# Fitting a minibinder to an archaeal iron-sulfur flavoprotein

The surface that the binder covers on this archaeal iron-sulfur flavoprotein is formed by helices and loops from near both ends of the target's chain. It mixes hydrophobic side chains with charged and polar ones, and the 76-residue minibinder meets it with two helices.

Target sequence: MAKKILIISTSLRKDSNSEILAHEFEKGAKEAGNEVEFVSLKGKRIAFCNGCGMCQKTGRCNIRDDANAIVDKMARSEVIVWAAPIYYYEMPGQMKTLIDRANCLFCTENAIRETYVLMTCSDESQTAVDGPLKGVSGWVRCLQGVELKGHVCATSTTEPNTVLESPAFMQAYNLGKSIE

Starting binder: GKEERAFLAFLMSMFLKYGSRLGVDPNSDEQIIAKIRRVISRRASEASPERVEELVSRFLAFVAANGVDKRKLFNN

At the outset, the binder's first helix lays F7, F10, M14, Y18 and L22 across a hydrophobic patch made of target L164, F169, M170 and Y173. Its second helix directs K35, R38 and R42 toward target E165.

All structures here are models, and every outcome is a prediction drawn from them, not a measurement. Each mutant is made from and compared with the template, meaning the best design so far.

## 1. R42F

What happens when R42, on the binder's second helix, becomes phenylalanine?

Result: Predicted affinity decreases, and the starting design remains the template. R42 lies against target E165 and forms a salt bridge with it, which phenylalanine cannot do. That loss may be the cause, but the mutant's placement is too uncertain to show its contacts.

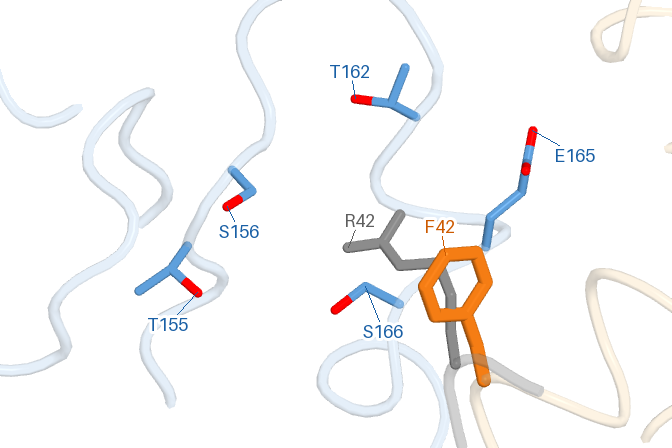
R42F near target E165 and S166, with the old side chain in gray, the new one in orange and target residues in blue. Only one of the repeated predictions is pictured each time, with dashes for its possible hydrogen bonds; the discussion ignores those that don't recur across predictions.

## 2. F7I

How does isoleucine compare with phenylalanine at position 7 of the binder's first helix?

Result: Predicted affinity holds steady, so the template stays. Both side chains rest on target M170, suggesting that this contact does not require a ring. Binder S13 loses its hydrogen bond to target K27 at no evident net cost.

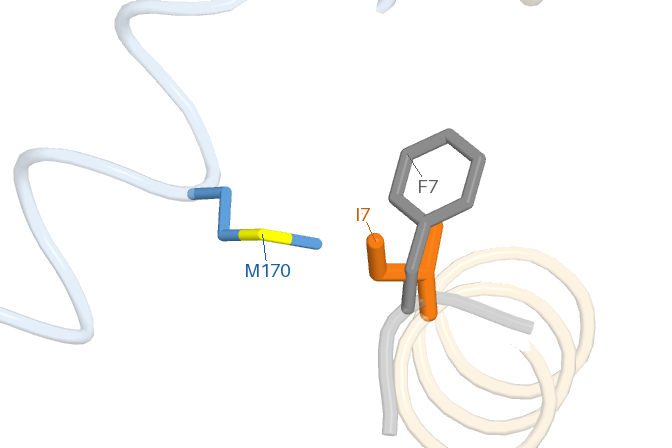
F7I beside target M170.

## 3. F10P and R38M

What follows from proline at binder position 10 and methionine at 38?

Result: There is little difference in predicted affinity, and neither change is kept. F10 touches target F169, M170 and Y173, whereas proline reaches only M170. Methionine gives up the salt bridge to target E165, and binder F7, S13 and R43 also lose contacts. The contacts do not explain why these losses are tolerated.

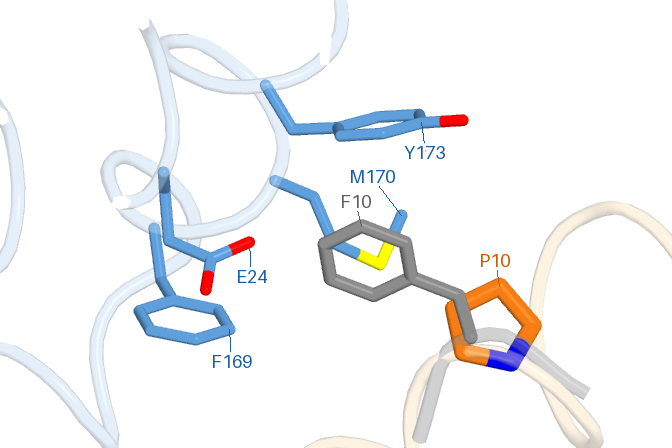
F10P with target E24, F169, M170 and Y173.

## 4. S13A and R21E

How does the binder fare with alanine at 13 and glutamate at 21, both on its first helix?

Result: The pair decreases predicted affinity and is dropped. In the template, S13 hydrogen-bonds to target K27 and R21 leans on target N161. Alanine removes the hydroxyl, while glutamate reverses a charge near target D15 and might be repelled. Without a reliable model of the complex, either change could be responsible.

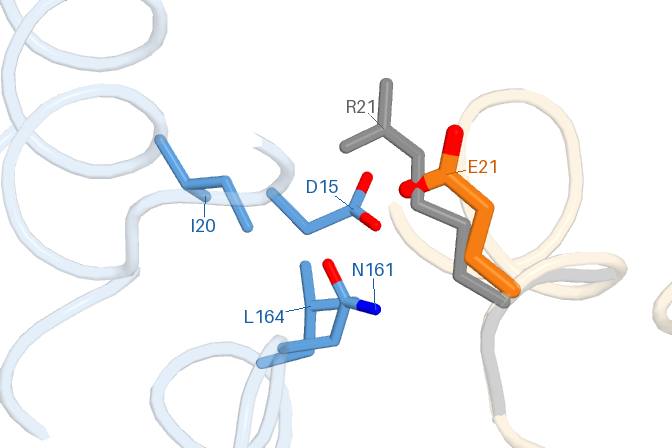
R21E, laid onto the template's pose, near target D15, I20, N161 and L164.

## 5. F10H

What does histidine do in place of the binder's F10?

Result: Predicted affinity increases, and F10H enters the template. Histidine keeps the contacts with target F169, M170 and Y173 and adds a hydrogen bond to target E24. A polar ring probably suits this border between hydrophobic and acidic surface. Elsewhere, binder R21 gains a salt bridge to target D15 and binder R43 reaches target F169, while a few contacts fade, including that of binder F7 with target M170.

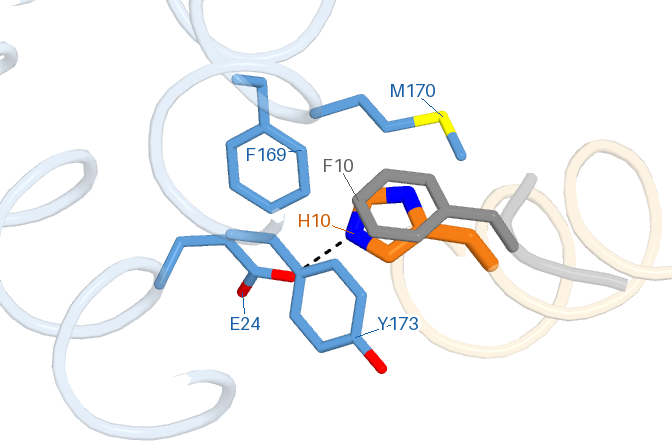
F10H among target E24, F169, M170 and Y173.

## 6. F7L and R21N

What is the effect of leucine at binder position 7 together with asparagine at 21?

Result: This mutant shows a decrease in predicted affinity and is set aside. Position 7 only grazes target M170, before and after. Asparagine still meets target N161 but loses the salt bridge to target D15, and binder R43 leaves target F169. R21N is the likelier cause, though it is not tested alone.

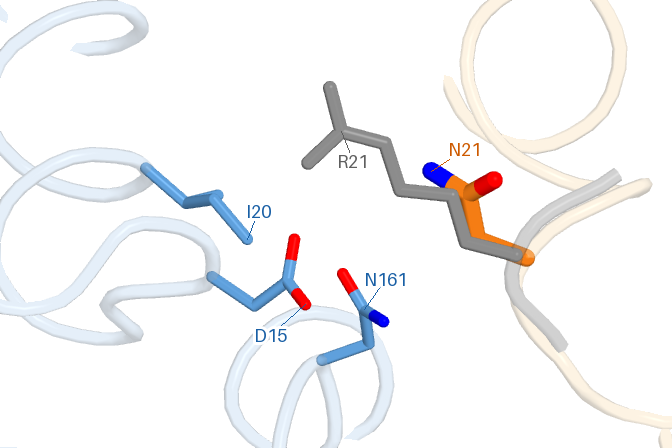
R21N with target D15, I20 and N161.

## 7. A6E and R43F

What if the binder takes glutamate at 6 and phenylalanine at 43?

Result: Predicted affinity is about the same, leaving the template as it is. Phenylalanine trades arginine's hydrogen bond to the target L164 backbone for packing across target E165, S166, F169 and M170. E6 makes no lasting contact. With other contacts shifting too, gains and losses may cancel.

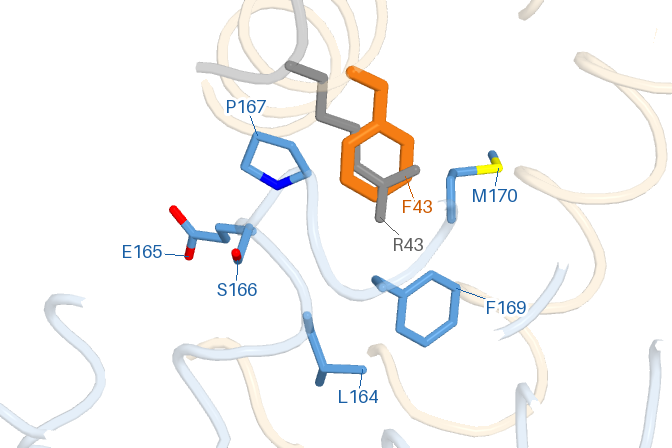
R43F with target L164, E165, S166, F169 and M170.

## 8. A6P and R43L

How do proline and leucine fare at the same two binder positions?

Result: Together they decrease predicted affinity, so neither is retained. Leucine touches target P167 in place of arginine's backbone hydrogen bond and its contact with target F169. Proline has no steady target partner and could disturb the first helix. The two effects cannot be separated.

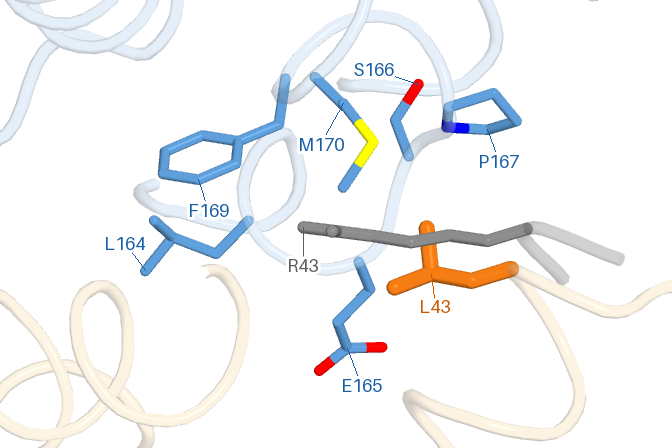
R43L near target L164, P167 and F169.

## 9. M14T and R43M

What comes of threonine at binder position 14 and methionine at 43?

Result: Predicted affinity decreases sharply, and the template stands. M14 covers target L164 and F169, a job for which threonine is probably too short and polar. Methionine at 43 cannot supply arginine's side-chain hydrogen bond. The mutant has no dependable bound model, so each change's share is unknown.

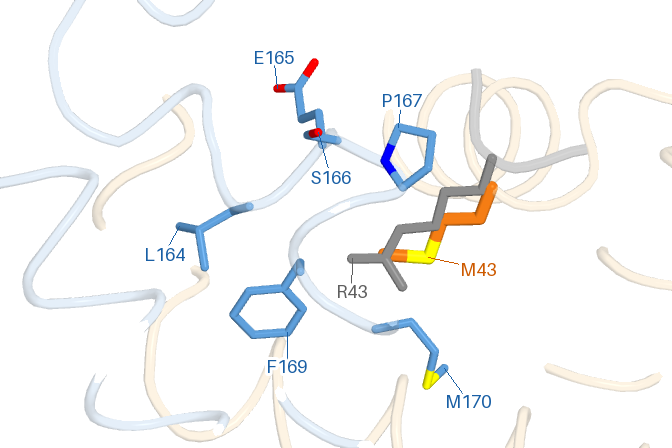
R43M near target L164, S166, F169 and M170.

## 10. R43V

What happens when the only change is valine for the binder's R43?

Result: Predicted affinity is essentially unchanged, and valine is not adopted. It loses the hydrogen bond to target L164 and merely brushes target E165, S166 and P167, while binder F7 regains target M170. Arginine thus seems dispensable here, which casts some suspicion on A6P and M14T in the previous two mutants.

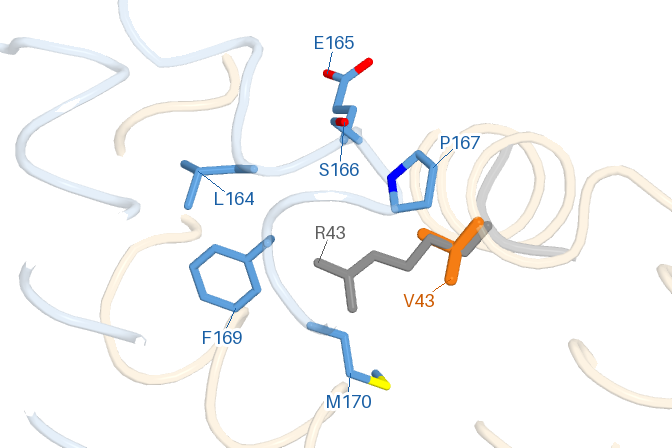
R43V with target L164, E165, S166 and P167.

## 11. R21H and L22Y

How does the binder respond to neighboring rings, histidine at 21 and tyrosine at 22?

Result: A large decrease in predicted affinity follows, and both changes are discarded. In the template, R21 pairs with target D15 and hydrogen-bonds to target N161, while L22 sits on target L164. Histidine may lack the reach and charge, and tyrosine may be too bulky, but the new contacts cannot be modeled reliably.

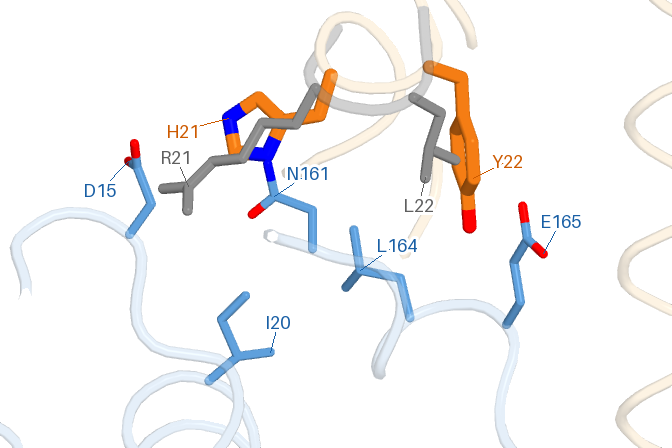
R21H and L22Y with target D15, N161, L164 and E165.

## 12. Y18K

What does lysine do in place of Y18 on the binder's first helix?

Result: It decreases predicted affinity, so tyrosine stays. The ring touches target I20, L164 and F169, whereas lysine misses I20. Binder R21 also loses its salt bridge to target D15, and binder K17 comes close to the similarly charged target K27. Poorer packing and repulsion may both contribute.

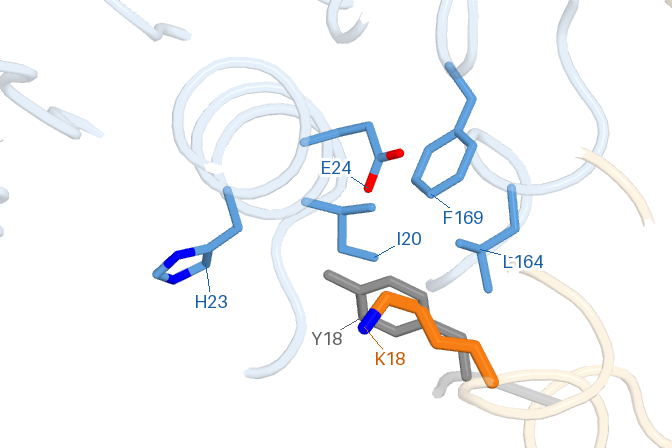
Y18K among target I20, H23, E24, L164 and F169.

## 13. L22T

How does threonine compare with the binder's L22?

Result: Predicted affinity decreases, and the template keeps leucine. Leucine presses against target L164, which the smaller, more polar threonine scarcely reaches. The lost hydrophobic contact apparently outweighs new packing between binder R38 and target E165.

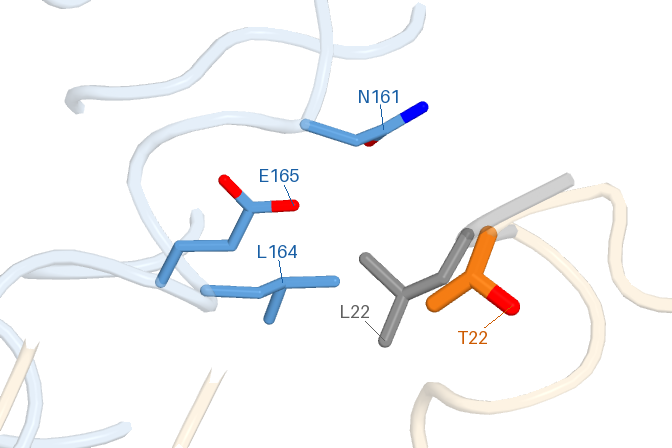
L22T beside target N161, L164 and E165.

## 14. R38Y

What if tyrosine replaces R38 on the binder's second helix?

Result: The change increases predicted affinity and joins F10H in the template. A salt bridge to target E165 gives way to packing against the same residue. Binder L22 now touches E165 too, and binder R42 meets target S166, although binder R21 loses its bridge to target D15. With binder K35 and R42 already offering positive charge, a broad ring may be more useful here than another arginine.

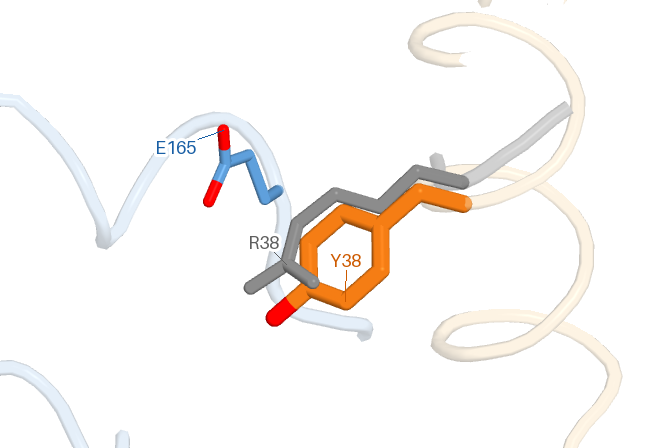
R38Y beside target E165.

## 15. Y18M

How does methionine fare at binder position 18?

Result: Predicted affinity decreases, so Y18 is retained. Both residues contact target L164 and F169, and binder R21 and R42 even gain contacts, so the contacts alone do not explain the outcome. Taken with Y18K, it suggests that a rigid ring fits better than a flexible chain.

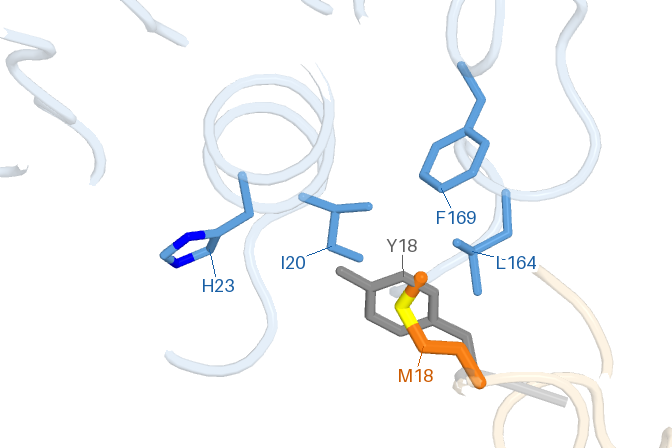
Y18M with target I20, H23, L164 and F169.

## 16. R21T

What follows when the binder's R21 becomes threonine?

Result: Predicted affinity decreases steeply, and arginine remains. R21 rests on target N161, while threonine only skims target N161 and L164, and binder L22 slips off target E165. This template has no salt bridge to target D15, so arginine's value probably includes its length as well as its charge.

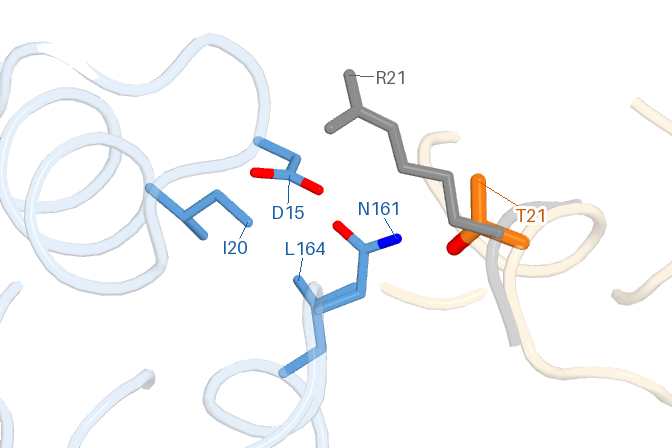
R21T near target D15, I20, N161 and L164.

## 17. S13D and R43H

What is the effect of aspartate at binder position 13 with histidine at 43?

Result: Predicted affinity increases, and both changes enter the template. Histidine hydrogen-bonds to the backbone of target L164 and S166 while lying against target E165, S166, F169 and M170. Aspartate loses serine's hydrogen bond and makes only glancing contact with target K27. Binder F7 and L11 gain contact with target M170, and binder Y18 with target I20, though binder H10 leaves target F169. Histidine's blend of packing and hydrogen bonding is a plausible explanation, but neither change is tested alone.

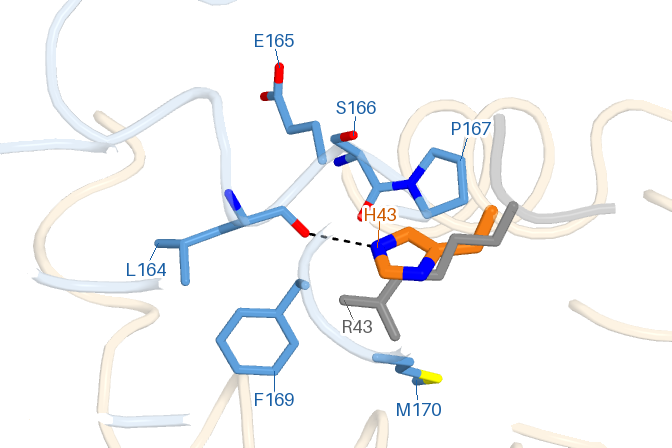
R43H with target L164, E165, S166, F169 and M170.

## The final design

The best design carries F10H, S13D, R38Y and R43H. Its predicted affinity is far higher than that of the starting binder, and its interface is modeled with confidence.

Final binder: GKEERAFLAHLMDMFLKYGSRLGVDPNSDEQIIAKIRYVISRHASEASPERVEELVSRFLAFVAANGVDKRKLFNN

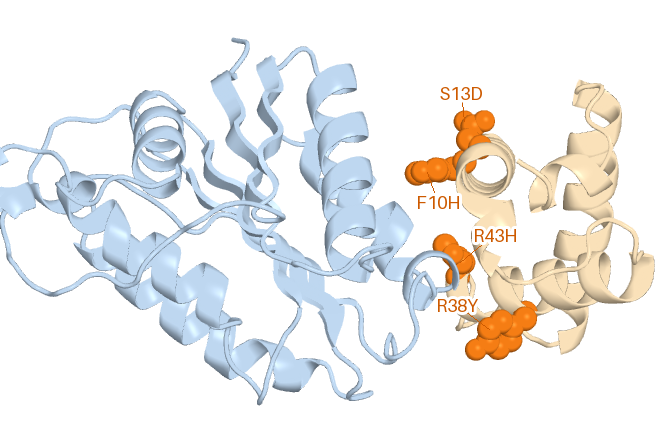
The whole final complex, with the target in pale blue, the binder in pale orange and side chains that differ from the start as orange spheres.

## What this target wants from a binder

The predictions favor hydrophobic cover for target L164 and F169, supplied by binder M14, an aromatic Y18 and L22. Binder F7 and L11 extend that cover to target M170, with isoleucine tolerated at 7.

Around this patch, they favor rings with polar groups: binder H10 hydrogen-bonding to target E24, binder Y38 against target E165 and, in company with D13, binder H43 against the target backbone. They also favor a long, positive arginine at binder position 21, facing target D15 and N161. Binder K35 keeps a salt bridge to target E165.

The changes to avoid, by these predictions, are shorter side chains at binder position 21, flexible ones at 18, and threonine at 22 or possibly 14. Phenylalanine at 42 is also disfavored in the starting binder, although R42 is not among the final design's main contacts.